# Fitting an antibody Fv to ClpS

The starting design is an antibody Fv whose heavy chain (HC) and light chain (LC) both sit against ClpS, the ATP-dependent Clp protease adaptor from Canibacter zhoujuaniae. Every structure and every effect on binding described here is a computed prediction, not a measurement.

Target sequence: MSGAAGKQWQVVMHNCPVLVYGYVFSVLLELTEFTRKEITGFVNEAHNFGSCELYTGDKEQAWLLAERLHGYGIIATLQELP

Starting design: VH: QVQLQESGPGLVKPSETLSLTCTVSGGSINLVLNSYGWIRQPPGKGLEWIGSIFLGGRTRYNPSLKSRVTISVDTSKNQFSLKMNSMTAADTAVYYCARIDSPPPGKEPEKPIRYIGYWGQGTLVTVSS VL: QSALTQPPSVSGAPGQRVAISCTGSSAKIGVDTSVHWYQQLPRTAPKLLIYGNSNRPSGVPDRFSGSQSGTSASLVITGLQPEDEADYFCQSKDVDTAHRVFGTGTKVTVL

Here is the predicted structure of the unmutated complex.
């Protein structure tokens, strides 16, 4: 490890101009157990800055979340943390 | 076929801490796909959500219990747990563990819908001196 | 704390129709929420009966149906059978707090 612990990965949600009113909102509301206020914050951050971080964890879990988001048409990428 | 089984003491003294464990079999704990939670039912009364653990190990607790409750997960043992401090007679109830599911992709409504798909059998916890 | 409201009891003869209402604030029942229903037979754990307002899981008879309109949801049992005698709970998630909320419960009695 260098080898001390597993590497952390982020799921980054990107702003998607083609998605309509509240669709991303409703998906996240059910998929992630976040509150309306938390989700509004993520959506606003993605809108204003192009993206937002939704999740940090091990690679398998991050990849699985990204796959779930892609299944609903939400643009998400993985980013390894140093 | 996923199954959930509660374990822990059936009798707790007032002011002590309740500690319950839920063992998951027939499937692995996965906090991205599912959430896991605890529900209680006082004898002859309704169901009360205690809290859940979900994505990233985050927790949500019933506001009326929040100061006394901790939910945790041990994926290596395929278990999740409830600790509830400062127990009183009013906490006497059947305690259920639960898995919160979503329908399979592509066969359900356009957006995900989460519901309690699996319940444990329940364990009665009596708070008595 | 704030439960969804259900009638304490409803009753019907075998073959009749009974309906159970479930009401709450717009944060608990509304356009952004789904209502689920659980059946609890005597001395057993609850079991999923209806999810997402109106969907029946495999194995649930089609005499059970659910709907949602406004801040209200309804479970309907047609062709009431003796084995339907149980407690029924609605459940949703408050979108402002992410807190799961159960209804107060309804005992169905088959006469």
């Amino acid at each position: 490890m260098s080898g001390a612990a597993g590497k952390q990965w982020q799921v980054v949600m990107h702003n998607c101009p083609v998605l309509v009113y509240g669709y991303v909102f409703s998906v996240l509301l059910e998929l992630t157990e976040f509150t309306r206020k938390e989700i509004t914050g993520f959506v606003n951050e993605a809108h204003n800055f192009g993206s937002c971080e939704l999740y940090t964890g091990d690679k398998e879990q991050a990849w699985l979340l990204a796959e779930r988001l892609h299944g609903y048409g939400i643009i998400a990428t993985l980013q390894e943390l140093p | 076929q996923v199954q959930l089984q509660e374990s822990g003491p059936g009798l707790v003294k007032p002011s002590e801490t309740l500690s319950l464990t839920c063992t998951v079999s027939g499937g692995s704990i996965n906090l991205v796909l599912n959430s896991y939670g605890w529900i209680r039912q006082p004898p002859g009364k309704g169901l009360e959500w205690i809290g859940s653990i979900f994505l990233g190990g985050r927790t949500r607790y019933n506001p009326s219990l929040k100061s006394r409750v901790t939910i945790s997960v041990d994926t290596s043992k395929n278990q999740f747990s409830l600790k509830m401090n400062s127990m009183t007679a009013a906490d006497t109830a059947v305690y259920y563990c639960a898995r919160i599911d979503s329908p399979p992709p592509g066969k359900e409504p356009e957006k995900p819908i989460r519901y309690i798909g699996y319940w444990g059998q329940g364990t009665l916890v009596t708070v008595s001196s | 704390q704030s439960a969804l409201t259900q009638p304490p009891s409803v009753s019907g003869a075998p073959g009749q129709r009974v309906a159970i209402s479930c009401t709450g604030s717009s944060a608990k029942i509304g356009v952004d929420t789904s209502v689920h229903w659980y059946q609890q037979l005597p001395r057993t754990a609850p079991k999923l009966l209806i999810y997402g307002n109106s969907n029946r899981p495999s194995g649930v008879p089609d005499r059970f149906s659910g709907s949602q309109s406004g801040t209200s949801a309804s479970l309907v049992i047609t062709g009431l059978q003796p084995e339907d005698e149980a407690d029924y709970f609605c459940q949703s998630k408050d979108v402002d707090t992410a807190h799961r909320v159960f209804g107060t419960g309804t005992k169905v009695t088959v006469l």

Numbering is sequential along each chain, not by an antibody scheme, and binder residues always carry HC or LC.

The Fv surrounds the target loop from T32 to T35, where E33 meets HC S35, HC F54 and LC R100. On one side, HC V32, HC L33 and HC L55 cover a helical patch around target L64 and L65. Nearby, HC P112 rests among target V27, E30, L31 and Y72, while LC D32 and LC D96 form salt bridges with target R36.

## Around the target's E30 and E33

HC G57 has no steady target contact, while LC V95 lies against target L29 and R36 and hydrogen-bonds to R36, backbone to backbone. What does HC G57->R / LC V95->I do?

The candidate is expected to be a stronger binder and becomes the parent, the design that further substitutions build on. The isoleucine keeps valine's contacts, and the arginine finds no lasting partner. A larger aliphatic group may fit more snugly, but neither substitution can be credited alone.

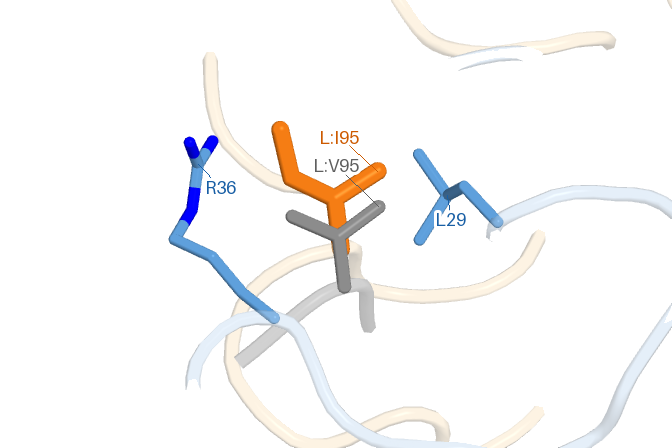
LC V95->I beside target L29 and R36, with the old side chain gray, the new one orange and target residues blue. Dashes in these pictures mark polar contacts in a single prediction; only those that persist from model to model count as bonds in the text.

HC R114 leans on target E30 and L31 and hydrogen-bonds to the L31 backbone. How does HC R114->S fare?

Predicted affinity is higher, and the serine is carried forward. It hydrogen-bonds with both the side chain and backbone of target E30. Elsewhere, HC L33 gains a backbone bond to target R68, HC F54 reaches T32 and HC R60 reaches T35, though LC I95 loses its backbone bond to R36. A small polar residue probably lets the heavy chain settle closer, and it removes a positive charge that started out near target R68.

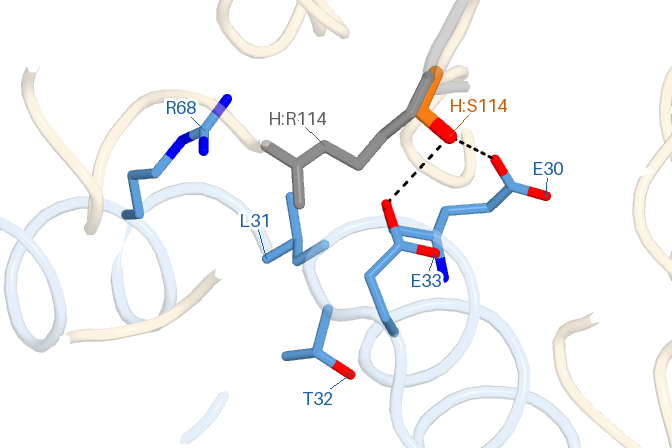
HC R114->S with target E30, L31, T32, E33 and R68.

HC S52 only grazes target E33, whereas LC K93 forms a salt bridge with it and hydrogen-bonds to the backbone of L29 and T32. What follows from HC S52->R / LC K93->Y?

A much weaker binder is expected, so the parent stays. The arginine makes its own salt bridge to target E33, but the tyrosine merely rests against that residue, and some heavy-chain contacts lapse. Losing lysine's polar network, crowding the loop, or both could be responsible.

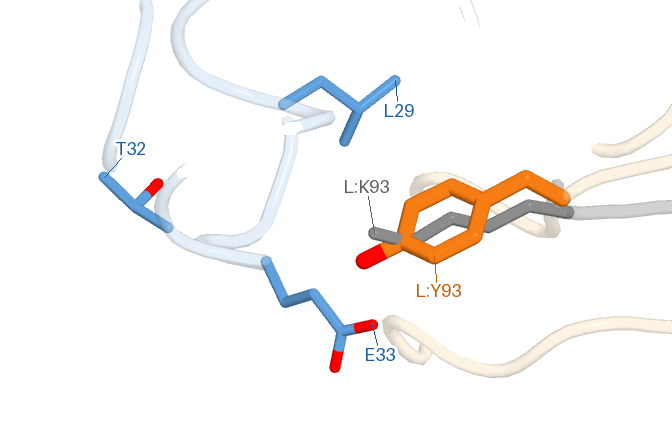
LC K93->Y with target L29, T32 and E33.

HC S114 is hydrogen-bonded to target E30, and LC D32 now just brushes F25, L29 and E30. Where does HC S114->V / LC D32->Q lead?

It leads to lower predicted affinity and is dropped. The glutamine lies against target F25. The valine still bonds to E30 through its backbone, but serine's other hydrogen bonds are gone. The missing hydroxyl is a plausible cause, though the loss of the light-chain charge may also matter.

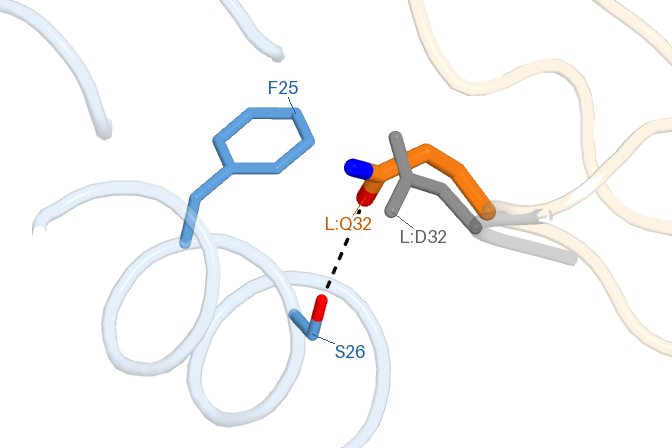
LC D32->Q with target F25 and S26.

## CDR-H2 and the target's F34

HC R58 lies along target F34. What happens with HC R58->Y?

This candidate is expected to be a weaker binder than the parent. Tyrosine also contacts target F34, but HC R60 loses touch with T35. Arginine may suit the spot because it offers a flexible stem to the ring and a positive charge to an acidic neighbourhood.

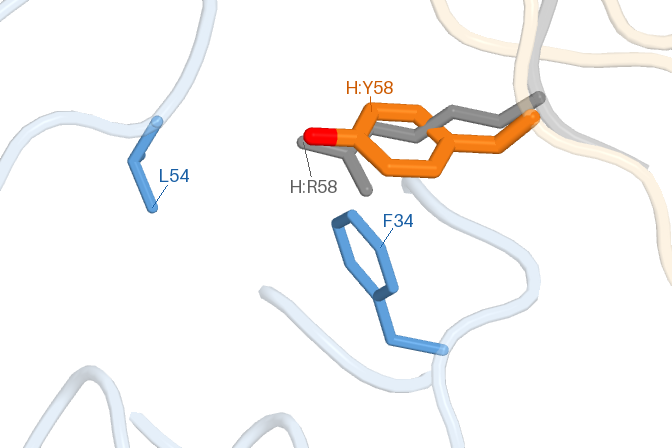
HC R58->Y with target F34 and L54.

HC F54 spans target T32, E33 and F34. How does HC F54->M compare?

Predicted affinity is far lower. Methionine holds only target E33, while HC S35 loses its hold on E33 and HC R60 its contact with T35. The flat, rigid ring probably supports the loop in a way that a flexible chain cannot.

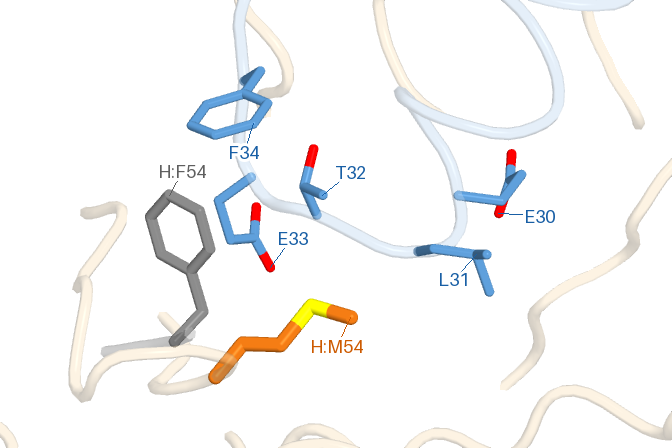
HC F54->M with the target stretch from E30 to F34.

## CDR-H3 and the target's Y72

HC P103 makes only glancing contact with target Y72. Does HC P103->L matter?

It does: the candidate is expected to be a stronger binder and becomes the parent. Leucine's contact with target Y72 is just as faint, so the contacts do not explain the gain. Freeing the backbone from proline's ring might help the loop settle.

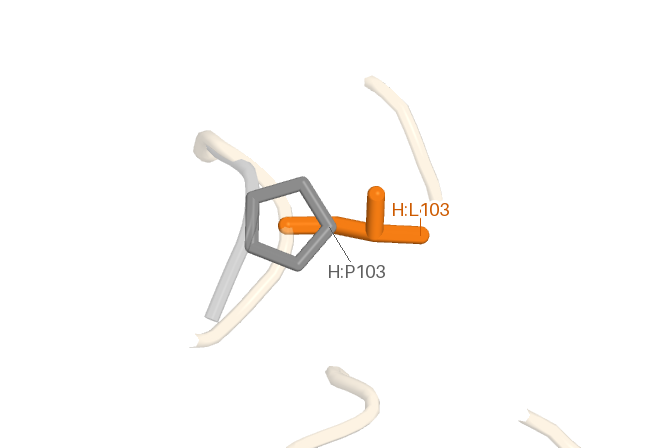
HC P103->L, with no target residue close enough to be drawn.

HC P112 nestles among target V27, E30, L31 and Y72. What comes of HC P112->R?

Predicted affinity is much lower, and the parent stands. The candidate cannot be placed reliably on the target, so its contacts are unknown. A long, charged side chain is probably a poor match for this compact, largely hydrophobic site.

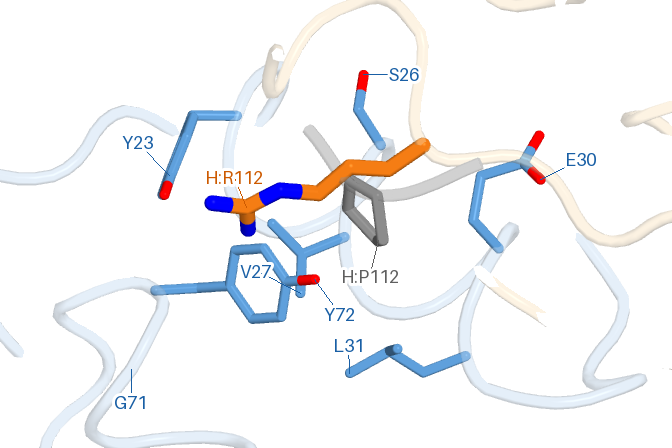
HC P112->R, with the variant laid onto the earlier design's pose, among target residues including V27, E30, L31 and Y72.

## The helix at L64 and the loop at F34

HC L33 touches target L64, and its backbone hydrogen-bonds to R68. What is the effect of HC L33->F?

The result is expected to be a weaker binder. The ring lies against target L64 and R68, but the hydrogen bond disappears, as does a backbone bond between LC D96 and target R36. The added bulk may push the backbone out of position.

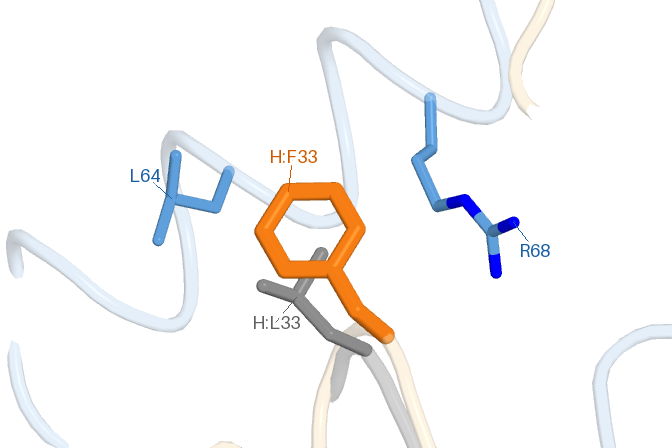
HC L33->F with target L64 and R68.

HC R58 still rests against target F34 in the parent that carries HC L103. How does HC R58->Y behave in this background?

Here predicted affinity is far lower. Tyrosine again keeps the contact with target F34, and the contacts do not account for the size of the drop. Both backgrounds favor arginine, possibly for its charge.

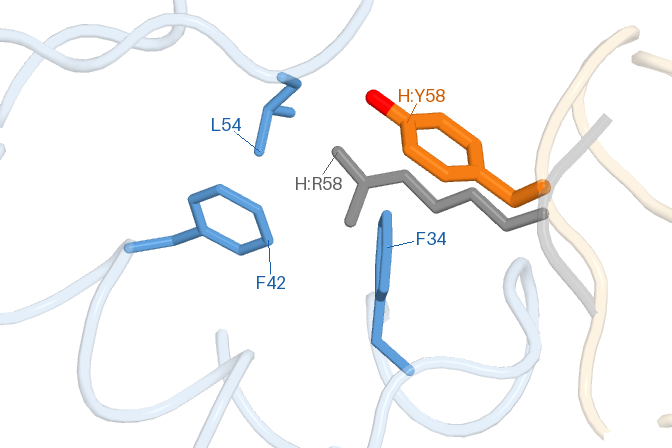
HC R58->Y with target F34, F42 and L54.

LC A98 sits against target E33 and T35, and HC L33 has its contact with L64 and backbone bond to R68. What about HC L33->F / LC A98->S?

The pair is expected to give a weaker binder. Serine keeps alanine's contacts and adds hydrogen bonds to the backbone of target E33 and F34, while phenylalanine again gives up the bond to R68. Since the phenylalanine was unfavorable alone, it is the likelier cause, and the serine's own effect remains unknown.

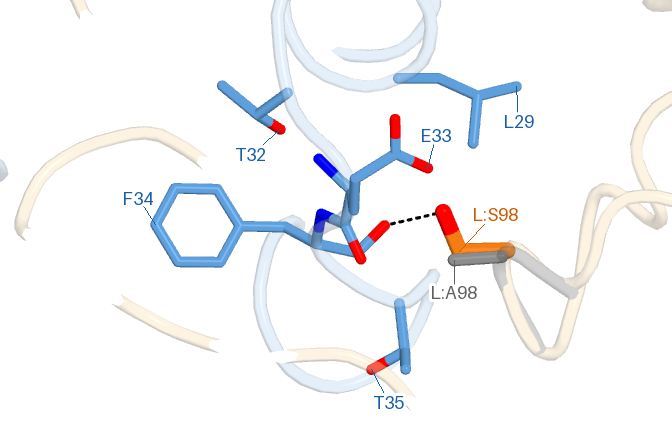
LC A98->S with target L29 and the loop from T32 to T35.

## CDR-H3 along the target's E30

HC I113 hardly reaches target E30. What does HC I113->R bring?

It brings much lower predicted affinity. The arginine stays at the fringe of target E30 and forms no salt bridge, while LC I95 loses contact with F25 and LC D96 its backbone bond to R36. Isoleucine may be supporting the arrangement of the binder's own loops.

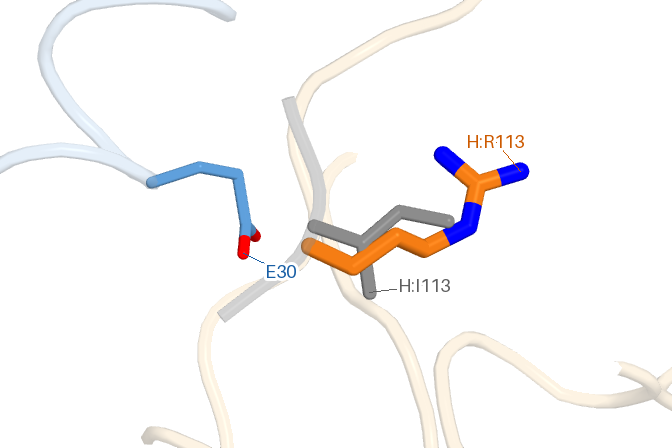
HC I113->R with target E30.

With HC P112 seated against target V27, E30, L31 and Y72, how does HC P112->Y turn out?

This candidate is expected to be a far weaker binder. Tyrosine leaves the site and only skims target E30. HC S102, HC L103 and HC I113 pick up contacts with E30, but HC S114 loses a hydrogen bond to it and LC K93 loses its salt bridge to E33. Together with the arginine result, this suggests that the site needs proline's small size or rigid backbone.

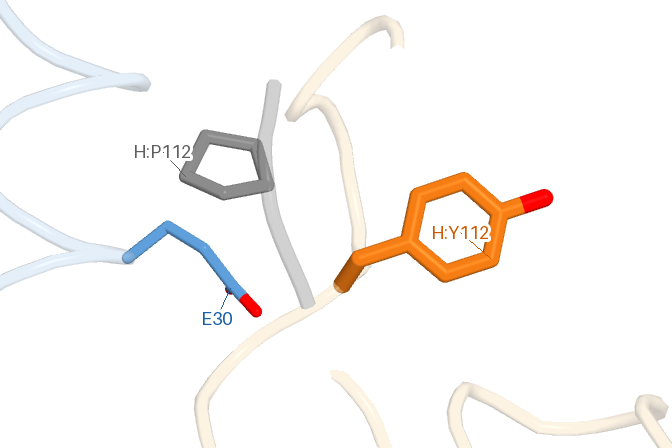
HC P112->Y near target E30, with the old binder laid onto the new pose.

## The central loop and its flanks

The ring of HC F54 covers target T32, E33 and F34. What does adding a hydroxyl, HC F54->Y, change?

Predicted affinity is lower. Tyrosine retains target E33 and F34 but not T32, while LC A98 slips from E33 and LC D96 loses its backbone bond to R36. The penalty is milder than methionine's, suggesting that the ring is useful and the hydroxyl is awkward to accommodate.

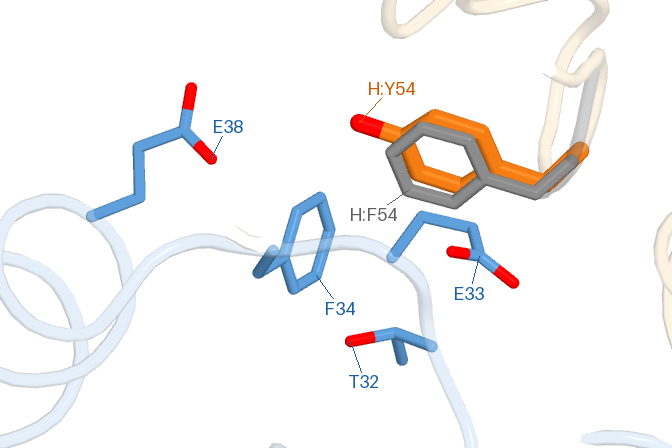
HC F54->Y with target T32, E33, F34 and E38.

HC S35 touches target E33 and hydrogen-bonds to it. What results from HC S35->A?

Predicted affinity is about the same, and the parent is kept. Alanine preserves the contact without the hydrogen bond. That bond may be dispensable because target E33 also pairs with LC K93 and LC R100.

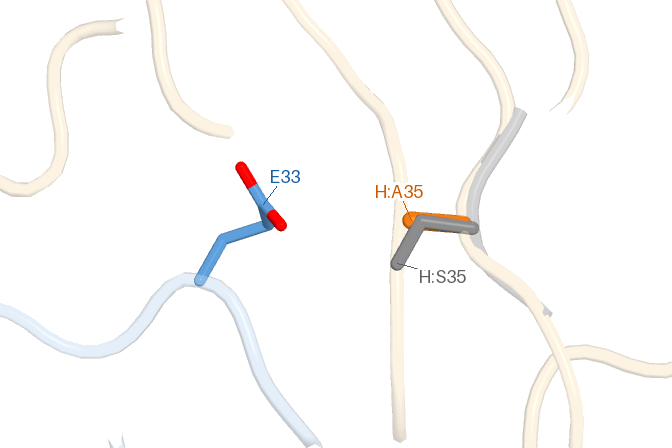
HC S35->A with target E33.

HC P109 has no lasting contact with the target. How does HC P109->I perform?

It is expected to bind about as well as the parent and is not carried forward. Isoleucine reaches target Y23 and Y72, but whatever this contact offers may be offset by a more flexible loop.

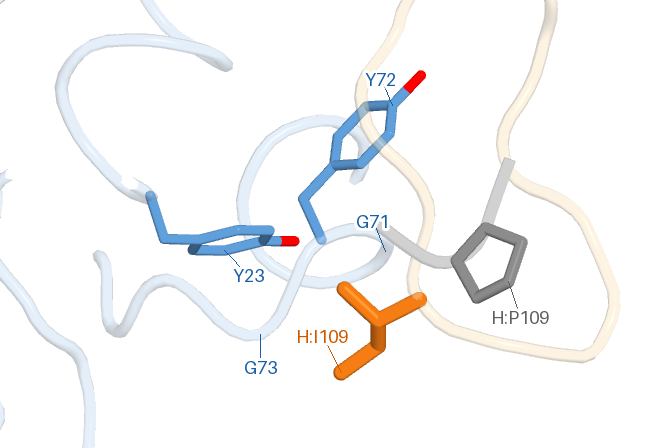
HC P109->I with target Y23, G71, Y72 and G73.

HC L55 fits against target Y55 and L65. Which way does HC L55->F go?

A much weaker binder is expected. The ring keeps target Y55 but trades L65 for T32 and F34, and light-chain contacts with F25 and R36 are lost. The larger side chain seems to miss leucine's niche and shift the Fv.

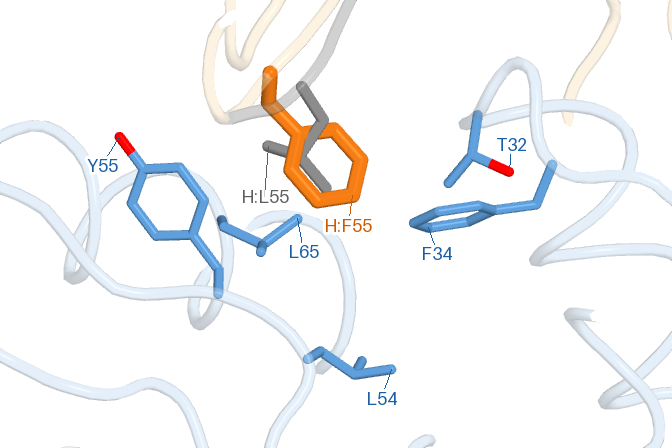
HC L55->F with target T32, F34, L54, Y55 and L65.

## The whole interface

The best design overall carries HC G57->R / HC P103->L / HC R114->S / LC V95->I. Its predicted affinity is far higher than the starting design's, and its interface is modelled with confidence.

Final design: VH: QVQLQESGPGLVKPSETLSLTCTVSGGSINLVLNSYGWIRQPPGKGLEWIGSIFLGRRTRYNPSLKSRVTISVDTSKNQFSLKMNSMTAADTAVYYCARIDSLPPGKEPEKPISYIGYWGQGTLVTVSS VL: QSALTQPPSVSGAPGQRVAISCTGSSAKIGVDTSVHWYQQLPRTAPKLLIYGNSNRPSGVPDRFSGSQSGTSASLVITGLQPEDEADYFCQSKDIDTAHRVFGTGTKVTVL

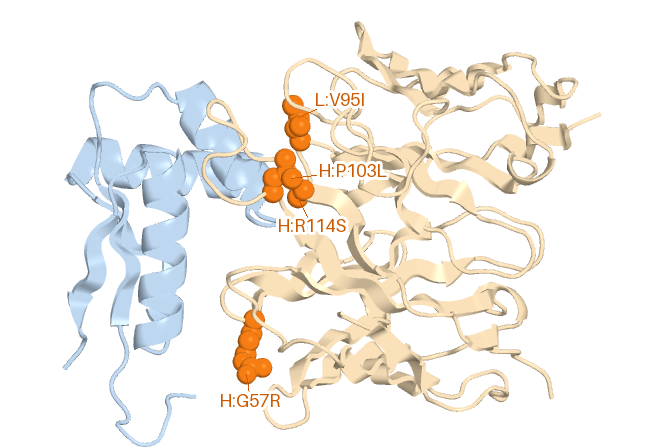
The whole final complex, with the target pale blue, the binder pale orange and side chains that differ from the start as orange spheres.

The predictions favor a binder that encloses the target loop from T32 to T35. Phenylalanine at HC 54 lies across it, LC K93 and LC R100 pair with target E33, HC R58 rests on F34, and HC R60 pairs with E38. At HC 35, serine and alanine serve about equally.

On the target's helices, they favor modestly sized side chains: leucines at HC 33 and HC 55 against L64, L65 and the neighbouring strand's Y55, proline at HC 112 among V27, L31 and Y72, and a small hydrogen-bonding serine at HC 114 beside E30. LC I95 and LC D96 hold the edge at target F25, L29 and R36. Leucine at HC 103 and isoleucine at HC 113 are preferred despite little direct contact.

The predictions argue against aromatic rings in place of HC L33, HC L55 or HC R58, bulky residues at HC 112, methionine or tyrosine at HC 54, and arginine at HC 113. An added contact or a nearby opposite charge is not enough to raise predicted affinity, especially when existing hydrogen bonds are lost along the way.